# A helical minibinder for a Pseudoalteromonas phosphodiesterase

The surface covered by this binder is a stretch of beta strands and adjoining loops, bearing basic, aromatic and polar side chains. It belongs to an RNA 2',3'-cyclic phosphodiesterase from an unclassified Pseudoalteromonas. All structures and binding outcomes described here were computed, and none came from an assay.

Target sequence: MGPCEQARRLFFALGLSAEQKQHIKQWLSRHATLSKAPTQCRNWHLTLMFLGQVEQEQAQQLINDARKLVVPRFSLTLDEHDYWPHNGLFHLRPSAPEPHLLTLAAELRALAGQHQIHDQHSRYHPHVTLARNLKTPPKVERPMPPLQMDIDHFTLYHSTRDDQGLVYKPIAEFACS

Starting binder, 71 residues: DFWDLLASLERAMSRREFYEFRLYLREARRARRRARGEGGTEEEDEELDEMEDQYLPADTLRDILREFRRQ

Backbone model:
């Protein structure tokens, strides 16, 4: 069968634990008022590099190349919320992104470029999306207590759907050392 | 850079024209994605709108702006 029948929408990201998601859910329910529901908590993540539609053979090459990266373990603290008015995006972010995070994102961007996958040369804005396309900024009465993420792996996800809507399925994991 | 281009357009356009461009841009990108077999639910379309703001080439955005101005 030809290659056109199995392109998948892929991205590299950091996942959140159930405990980390519960921390965010409790804060949202207690201290934030949004004009529409947050995104599904099963889908909360911090994107490292979005790849778009990737053919099966190229996906395997990207996986093989990503396994060659030497990525140290690091910690990341989500300590701010923000709202981008131009796209209505309510999100969490690190106020001071850890340099290893920025290095990892840059390495994955360079790897994607070797496979002819290029972005707009935008600055990388690490964030965790909680709601999209909000017409007004959410009312936030208290900031979220800082949430530490201890990073010991990163993941290649397939963005797809199931009977509950949008879902991200891990297809490869990459250890940090 | 997408954000730099949007900021430039906001200064160059009237408030009404910029609003109309923002709506046109969203729908044009969604139509292009549907032509590639992507999207379809509002949730999925919103995800892809977010991703394209950061990760798609600026030449696509320039093409959409050109199309908007021809209207």
């Amino acid at each position: 069968m030809g290659p056109c029948e199995q392109a998948r929408r892929l991205f590299f990201a950091l996942g959140l634990s159930a405990e980390q998601k519960q921390h965010i859910k409790q804060w949202l329910s207690r201290h934030a008022t949004l004009s529409k529901a947050p995104t599904q908590c099963r889908n909360w993540h911090l994107t490292l590099m979005f790849l778009g539609q990737v053919e099966q053979e190229q996906a395997q090459q990207l996986i093989n190349d990503a396994r060659k990266l030497v990525v140290p373990r690091f910690s990341l603290t989500l300590d701010e919320h923000d709202y981008w008015p131009h796209n209505g995006l309510f999100h969490l972010r690190p106020s001071a992104p850890e340099p290893h995070l920025l290095t990892l994102a840059a390495e994955l961007r360079a790897l994607a470029g070797q496979h002819q996958i290029h972005d707009q040369h935008s600055r990388y804005h690490p964030h965790v999306t909680l709601a999209r396309n909000l017409k007004t900024p959410p009312k936030v009465e208290r900031p979220m207590p800082p949430l530490q993420m201890d990073i010991d792996h990163f993941t290649l996800y397939h963005s797809t759907r199931d009977d509950q809507g949008l879902v991200y399925k891990p297809i490869a994991e990459f250890a940090c050392s | 850079d997408f954000w730099d281009l949007l900021a430039s357009l906001e200064r160059a356009m009237s408030r009404r024209e910029f609003y109309e461009f923002r709506l046109y841009l969203r729908e044009a990108r969604r139509a292009r994605r549907r032509a590639r077999g992507e999207g379809g639910t509002e949730e999925e379309d919103e995800e892809l709108d977010e991703m394209e703001d950061q990760y798609l080439p600026a030449d696509t955005l320039r093409d959409i702006l050109r199309e908007f101005r021809r209207q």

Each trial made substitutions in the best design so far, initially the starting binder, and was compared with it.

## Helix 3 and its surroundings

Trial 1 combined Arg22Leu, Glu43Lys and Glu50Arg. Arg22, in helix 2, had hydrogen-bonded to the backbone of the target's His86. In helix 3, Glu43 had bonded to the target's Gln40 and Leu166 backbone, while Glu50 had bonded to its His127 and Thr129 and formed a salt bridge with its Arg132. The variant showed a large loss in predicted affinity and could not be placed reliably on the target. Repulsion between the new Arg50 and the target's Arg132 was plausible, but any of the substitutions could have contributed.

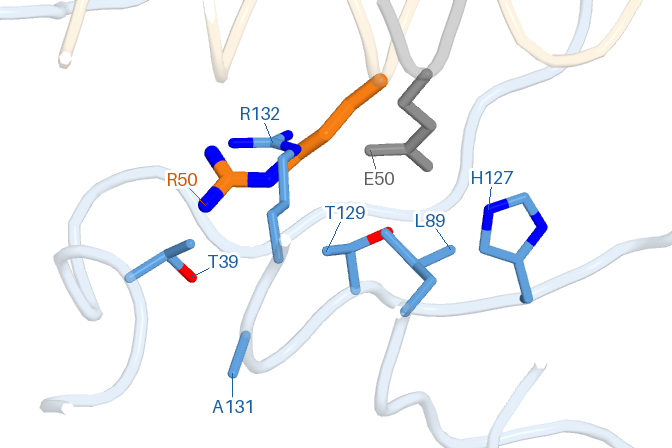
Glu50Arg, overlaid on the earlier pose near the target's His127, Thr129 and Arg132, with the old side chain gray, the new one orange and target residues blue. These views use one predicted model apiece and draw its polar contacts as dashes; the text follows the consensus of the predictions, so the two can differ.

Trial 2, Asp53Tyr, replaced a helix 3 residue that had hydrogen-bonded to the target's Asn87. This binder was predicted to grip the target worse. The tyrosine only grazed the target's His127, suggesting that a bulky ring could not stand in for the short carboxylate's bond.

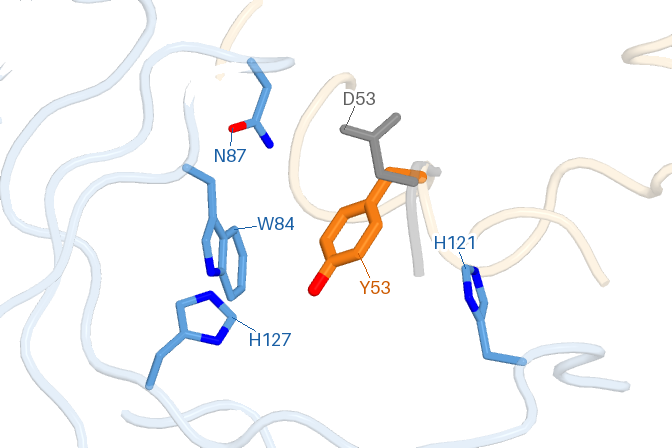
Asp53Tyr with the target's Trp84, Asn87, His121 and His127.

Trial 3, Gly40Ala, altered the loop before helix 3, where the glycine had made no lasting target contact. The substitution seemed not to matter for modelled binding and was not kept. The alanine brushed the target's Arg161, which lost its bond to the binder's Gly39 backbone, while the binder's Arg22 gained one to the target's Pro85 backbone. These shifts may have balanced.

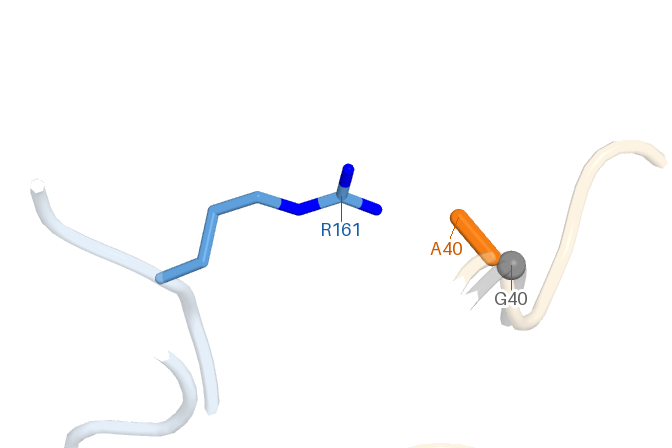
Gly40Ala beside the target's Arg161.

Trial 4, Trp3Asn, removed a helix 1 ring that had rested against the target's His86. Predicted affinity was on a par with the best design so far, which stayed in place. The asparagine lightly touched the target's His86 and His125. Some contacts elsewhere disappeared, but the binder's Leu48 reached the target's Phe50 and its Asp53 bonded to the target's His86, perhaps compensating.

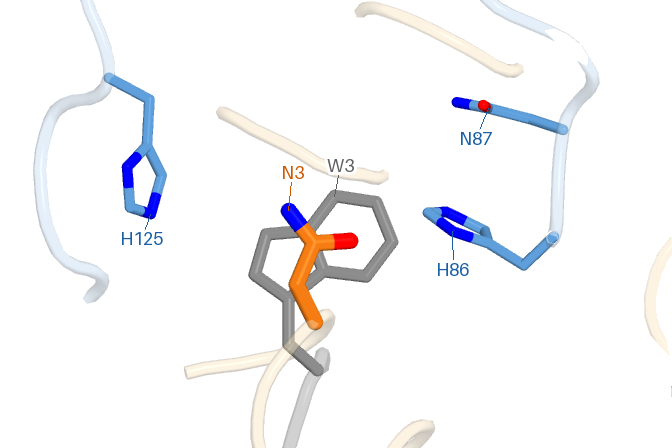
Trp3Asn with the target's His86, Asn87 and His125.

Trial 5, Glu47Asp, shortened a helix 3 acid that had formed a salt bridge with the target's Arg9 and hydrogen bonds with its Ser159 and Tyr168. The binder was expected to grip about as well as before, and the substitution was not adopted. The aspartate kept the Tyr168 bond and paired with the target's Arg132 instead of Arg9. With an arginine available to each, either acid apparently served.

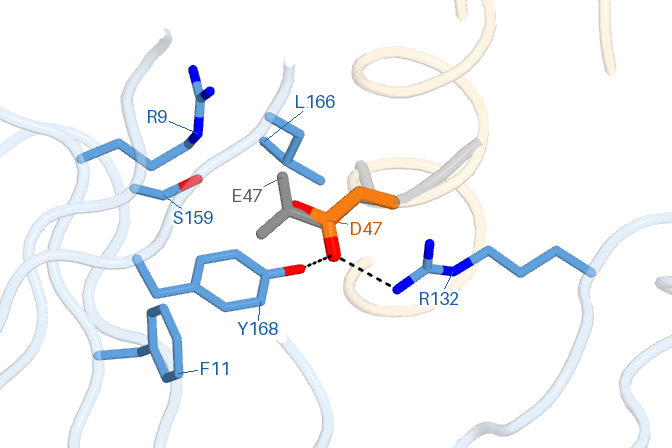
Glu47Asp among the target's Arg9, Arg132, Ser159 and Tyr168.

Trial 6, Met51Ile, changed the helix 3 residue lying against the target's Phe50. It seemed to hurt predicted binding. Isoleucine still met that ring, but the binder's Tyr55 lost contact with the target's Met49. A side chain branched close to the backbone may have fitted less easily than a flexible, unbranched one.

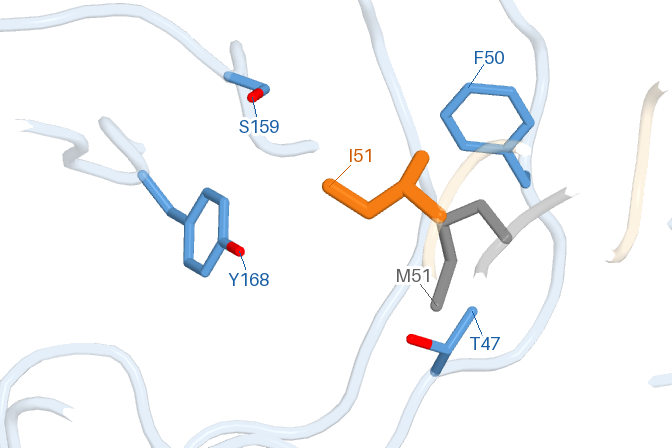
Met51Ile near the target's Thr47 and Phe50.

## Around the target's Arg9, Phe50 and Gln120

Trial 7 combined Asp1His, Leu48His and Asp53Leu. These positions had, respectively, touched the target's Ser122, packed against its Arg9 and bonded to its Asn87. Computed affinity fell far below that of the best design so far, and no dependable pose emerged. Leucine could not supply the hydrogen bond at position 53, although its share of the loss was not isolated.

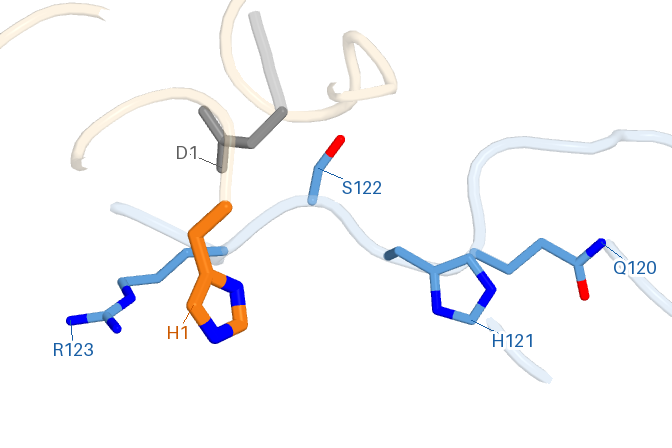
Asp1His beside the target's Gln120, His121, Ser122 and Arg123.

Trial 8 introduced Phe2Glu, Glu44Phe and Leu56Gln. Phe2 and Leu56 had only skimmed the target around its Gln120, whereas Glu44, in helix 3, had formed salt bridges with its Arg9 and Arg161. The predicted grip was far worse, and the binder's placement was uncertain. Removing the charge that faced those arginines was a likely contributor.

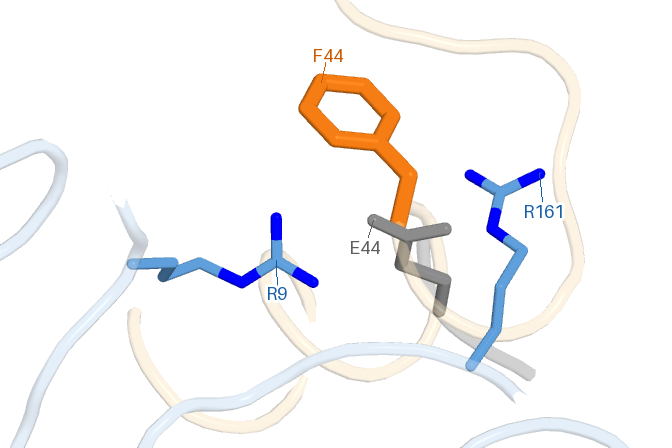
Glu44Phe, overlaid on the earlier pose, with the target's Arg9 and Arg161.

Trial 9 brought together Tyr24His in helix 2, Gly40Ala and Met51Gln. Of the old residues, only Met51 had steadily touched the target, at its Phe50. The combination seemed to help modelled binding, and it became the best design so far, with all three substitutions carried forward.

His24 made no steady contact, Ala40 grazed the target's Arg161, and Gln51, unbranched near the backbone like methionine, stayed against the target's Phe50. The binder's Glu38 and Gly39 lost hydrogen bonds, but helix 1 engaged further: Phe2 met the target's His86, Trp3 bonded to its His125, and Asp4 paired with its Arg123. Gly40Ala had made little difference alone, and no single substitution could be credited.

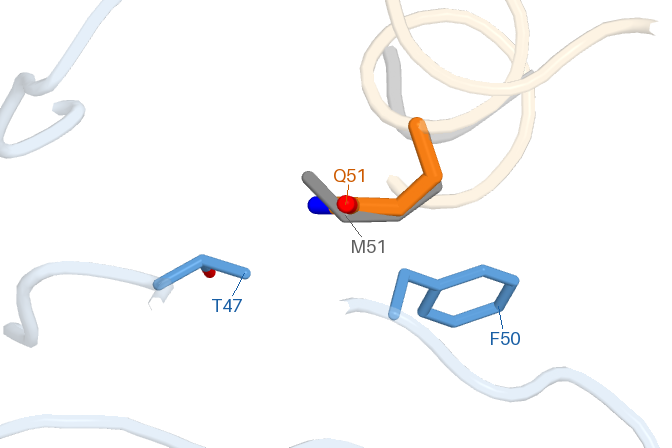
Met51Gln near the target's Thr47 and Phe50.

Trial 10, Tyr55His, changed a residue in the loop after helix 3 that had lain against the target's Met49, Phe50 and Asp119. The binder showed a loss in predicted affinity relative to the trial 9 design. Histidine retained Phe50 and Asp119 but missed Met49, and the binder's Phe2 and Trp3 lost their new contacts. The smaller, more polar ring probably covered this patch less well.

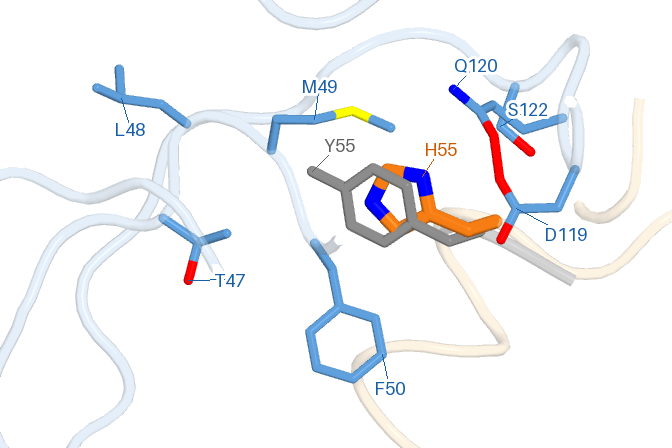
Tyr55His with the target's Met49, Phe50 and Asp119.

## The acidic face of helix 3

Trial 11 combined Glu46Lys, Glu50Asn and Gln51Glu. Glu46 had paired with the target's Lys36 and Glu50 with its Arg132, while Gln51 had rested on its Phe50. This binder was predicted to grip far worse, and its pose was unreliable. The substitutions removed acids facing basic residues and put a charge beside an aromatic ring, any of which might have been costly.

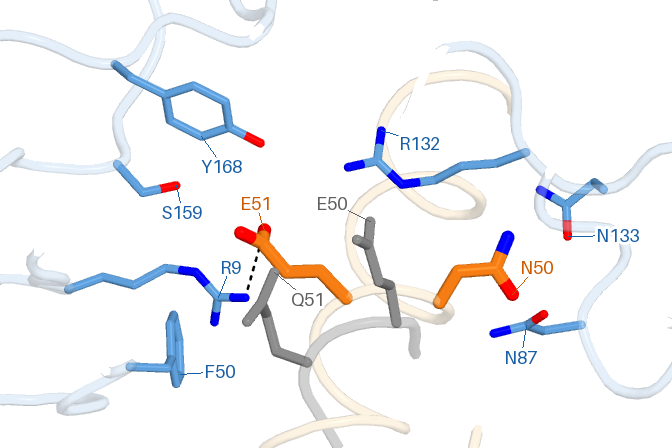
Glu50Asn and Gln51Glu with the target's Phe50, Asn87, Arg132 and Asn133.

Trial 12 made Glu50Arg, Asp53Asn and Pro57Ala. Glu50 had bonded to the target's His127, Thr129 and Arg132, Asp53 had bonded to its His86 and Asn87, and Pro57, in a loop, had brushed its Gln120. The set seemed to hurt computed binding severely, leaving no trustworthy pose. As in trials 1 and 11, a large loss accompanied the removal of Glu50, implicating that acid without isolating it.

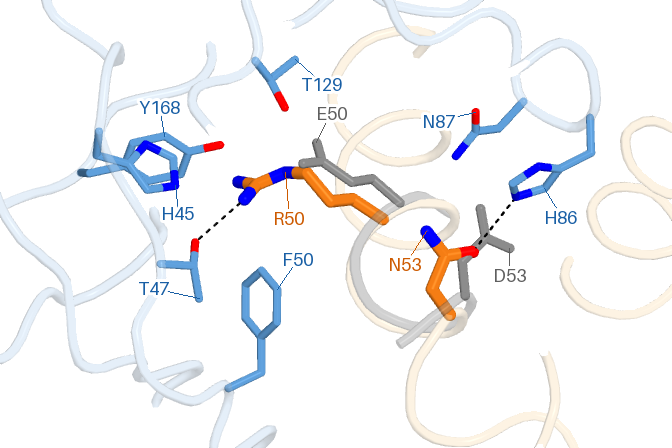
Glu50Arg and Asp53Asn with the target's His86, Asn87 and Thr129.

Trial 13 comprised Phe2Tyr, Glu43Val and Asp59Leu. Phe2 had touched the target's His86, Glu43 had bonded to its Gln40 and Leu166 backbone, and Asp59, in helix 4, had made no steady contact. Predicted affinity dropped steeply. Tyr2 lay against the target's Gln120 instead, neither Val43 nor Leu59 held a contact, and the binder's Trp3, Asp4 and Leu6 lost interactions. Valine's inability to make the glutamate's bonds and the loosening of helix 1 could both have mattered.

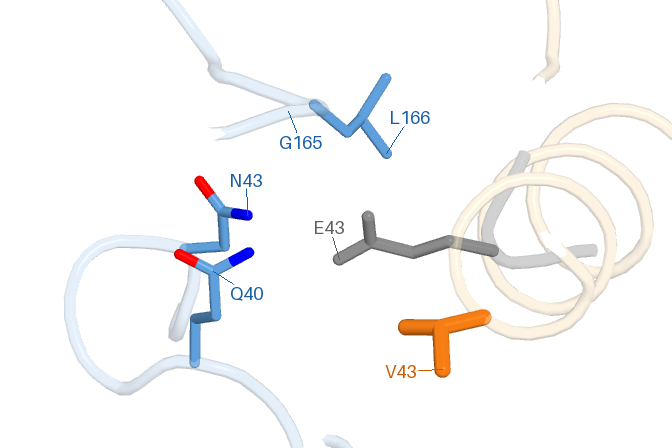
Glu43Val near the target's Gln40 and Leu166.

Trial 14 joined Leu6Gln, Glu44Lys and Asp59Leu. Leu6, in helix 1, had packed against the target's His86, Glu44 had paired with its Arg9 and Arg161, and Asp59 had lacked a steady partner. The modelled grip was far worse, with no well-defined placement. Lysine at position 44 would have faced like charges, a plausible but unseparated cause.

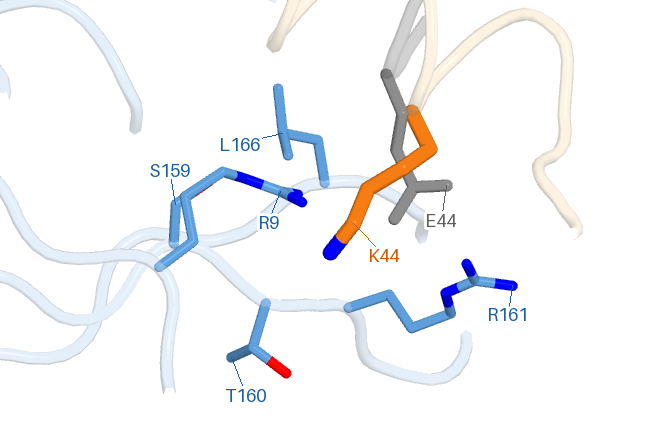
Glu44Lys, overlaid on the earlier pose, near the target's Arg9 and Arg161.

Trial 15 made Glu44Met alone, replacing the acid that had bridged the target's Arg9 and Arg161. It seemed to hurt predicted binding greatly. Methionine lay against Arg161 without forming a salt bridge, and the binder's Phe2 and Asp53 lost interactions with the target's His86. Since methionine resembles glutamate in length, the missing charge was the likely reason, consistent with the phenylalanine and lysine variants.

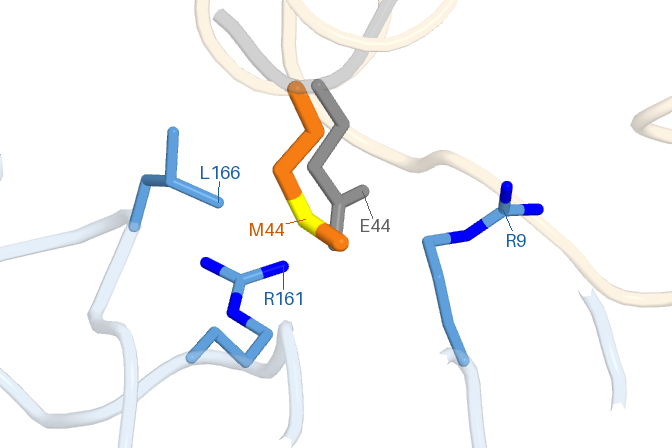
Glu44Met with the target's Arg9, Arg161 and Leu166.

## Helix 2 and the target's loops

Trial 16, Arg26Gln, changed a helix 2 residue that had only brushed the target's Asn133. The binder showed a large gain in predicted affinity over the best design so far, and the substitution was kept. Gln26 hydrogen-bonded to Asn133, and the binder's Phe18 settled against the target's Pro85 and His86. The binder's Trp3 switched its bond from the target's His125 to Ser122, while its Glu43 and Glu47 lost some contacts. A shorter, neutral amide probably suited Asn133 and may have eased repulsion from this basic surface.

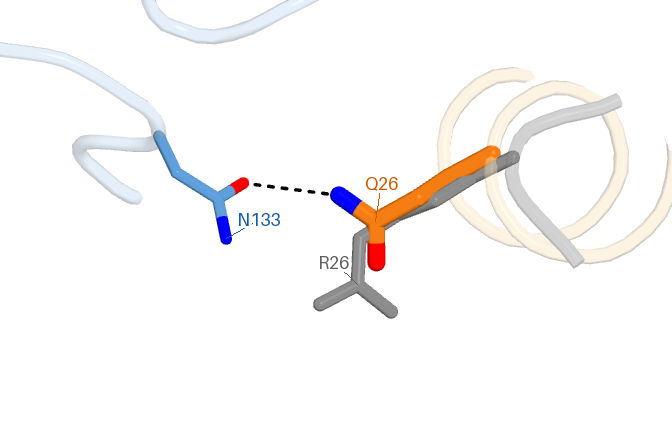
Arg26Gln beside the target's Asn133.

## What the target wants from a binder

The best design overall came from trial 16. It carried Tyr24His, Arg26Gln, Gly40Ala and Met51Gln, had a confidently modelled interface, and was predicted to bind far better than the starting design.

Final sequence: DFWDLLASLERAMSRREFYEFRLHLQEARRARRRARGEGATEEEDEELDEQEDQYLPADTLRDILREFRRQ

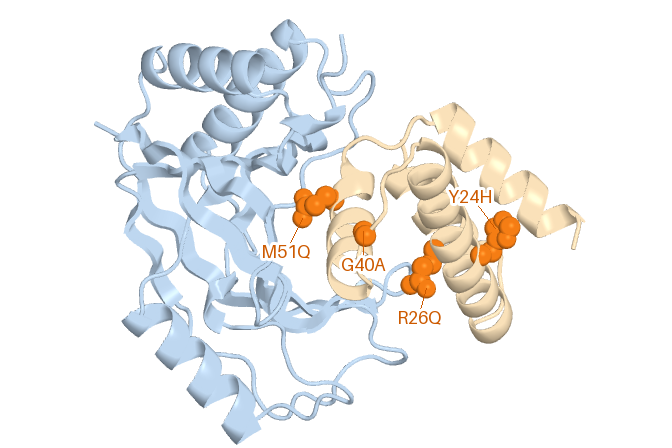
The final complex, with the target pale blue, the binder pale orange and the side chains that differ from the start as orange spheres.

The predictions favored an acidic face on helix 3. The clearest case was Glu44, facing the target's Arg161 and Arg9. Glu50 at the target's Arg132, Glu46 at its Lys36 and Glu43 at its Leu166 backbone also appeared worth keeping, though they were changed only in combinations. Position 47 accepted either acid, and position 53 favored aspartate over tyrosine beside the target's Asn87.

Around that face, the predictions favored glutamine at binder position 26 for the target's Asn133, and methionine or glutamine at 51 together with tyrosine at 55 for its Phe50. The binder's Phe2, Trp3, Leu6, Phe18 and Arg22 gathered around the target's His86, although Trp3 had been replaceable in the starting design. The predictions argued against neutralizing or reversing the helix 3 acids, placing isoleucine at 51, or shrinking the ring at 55.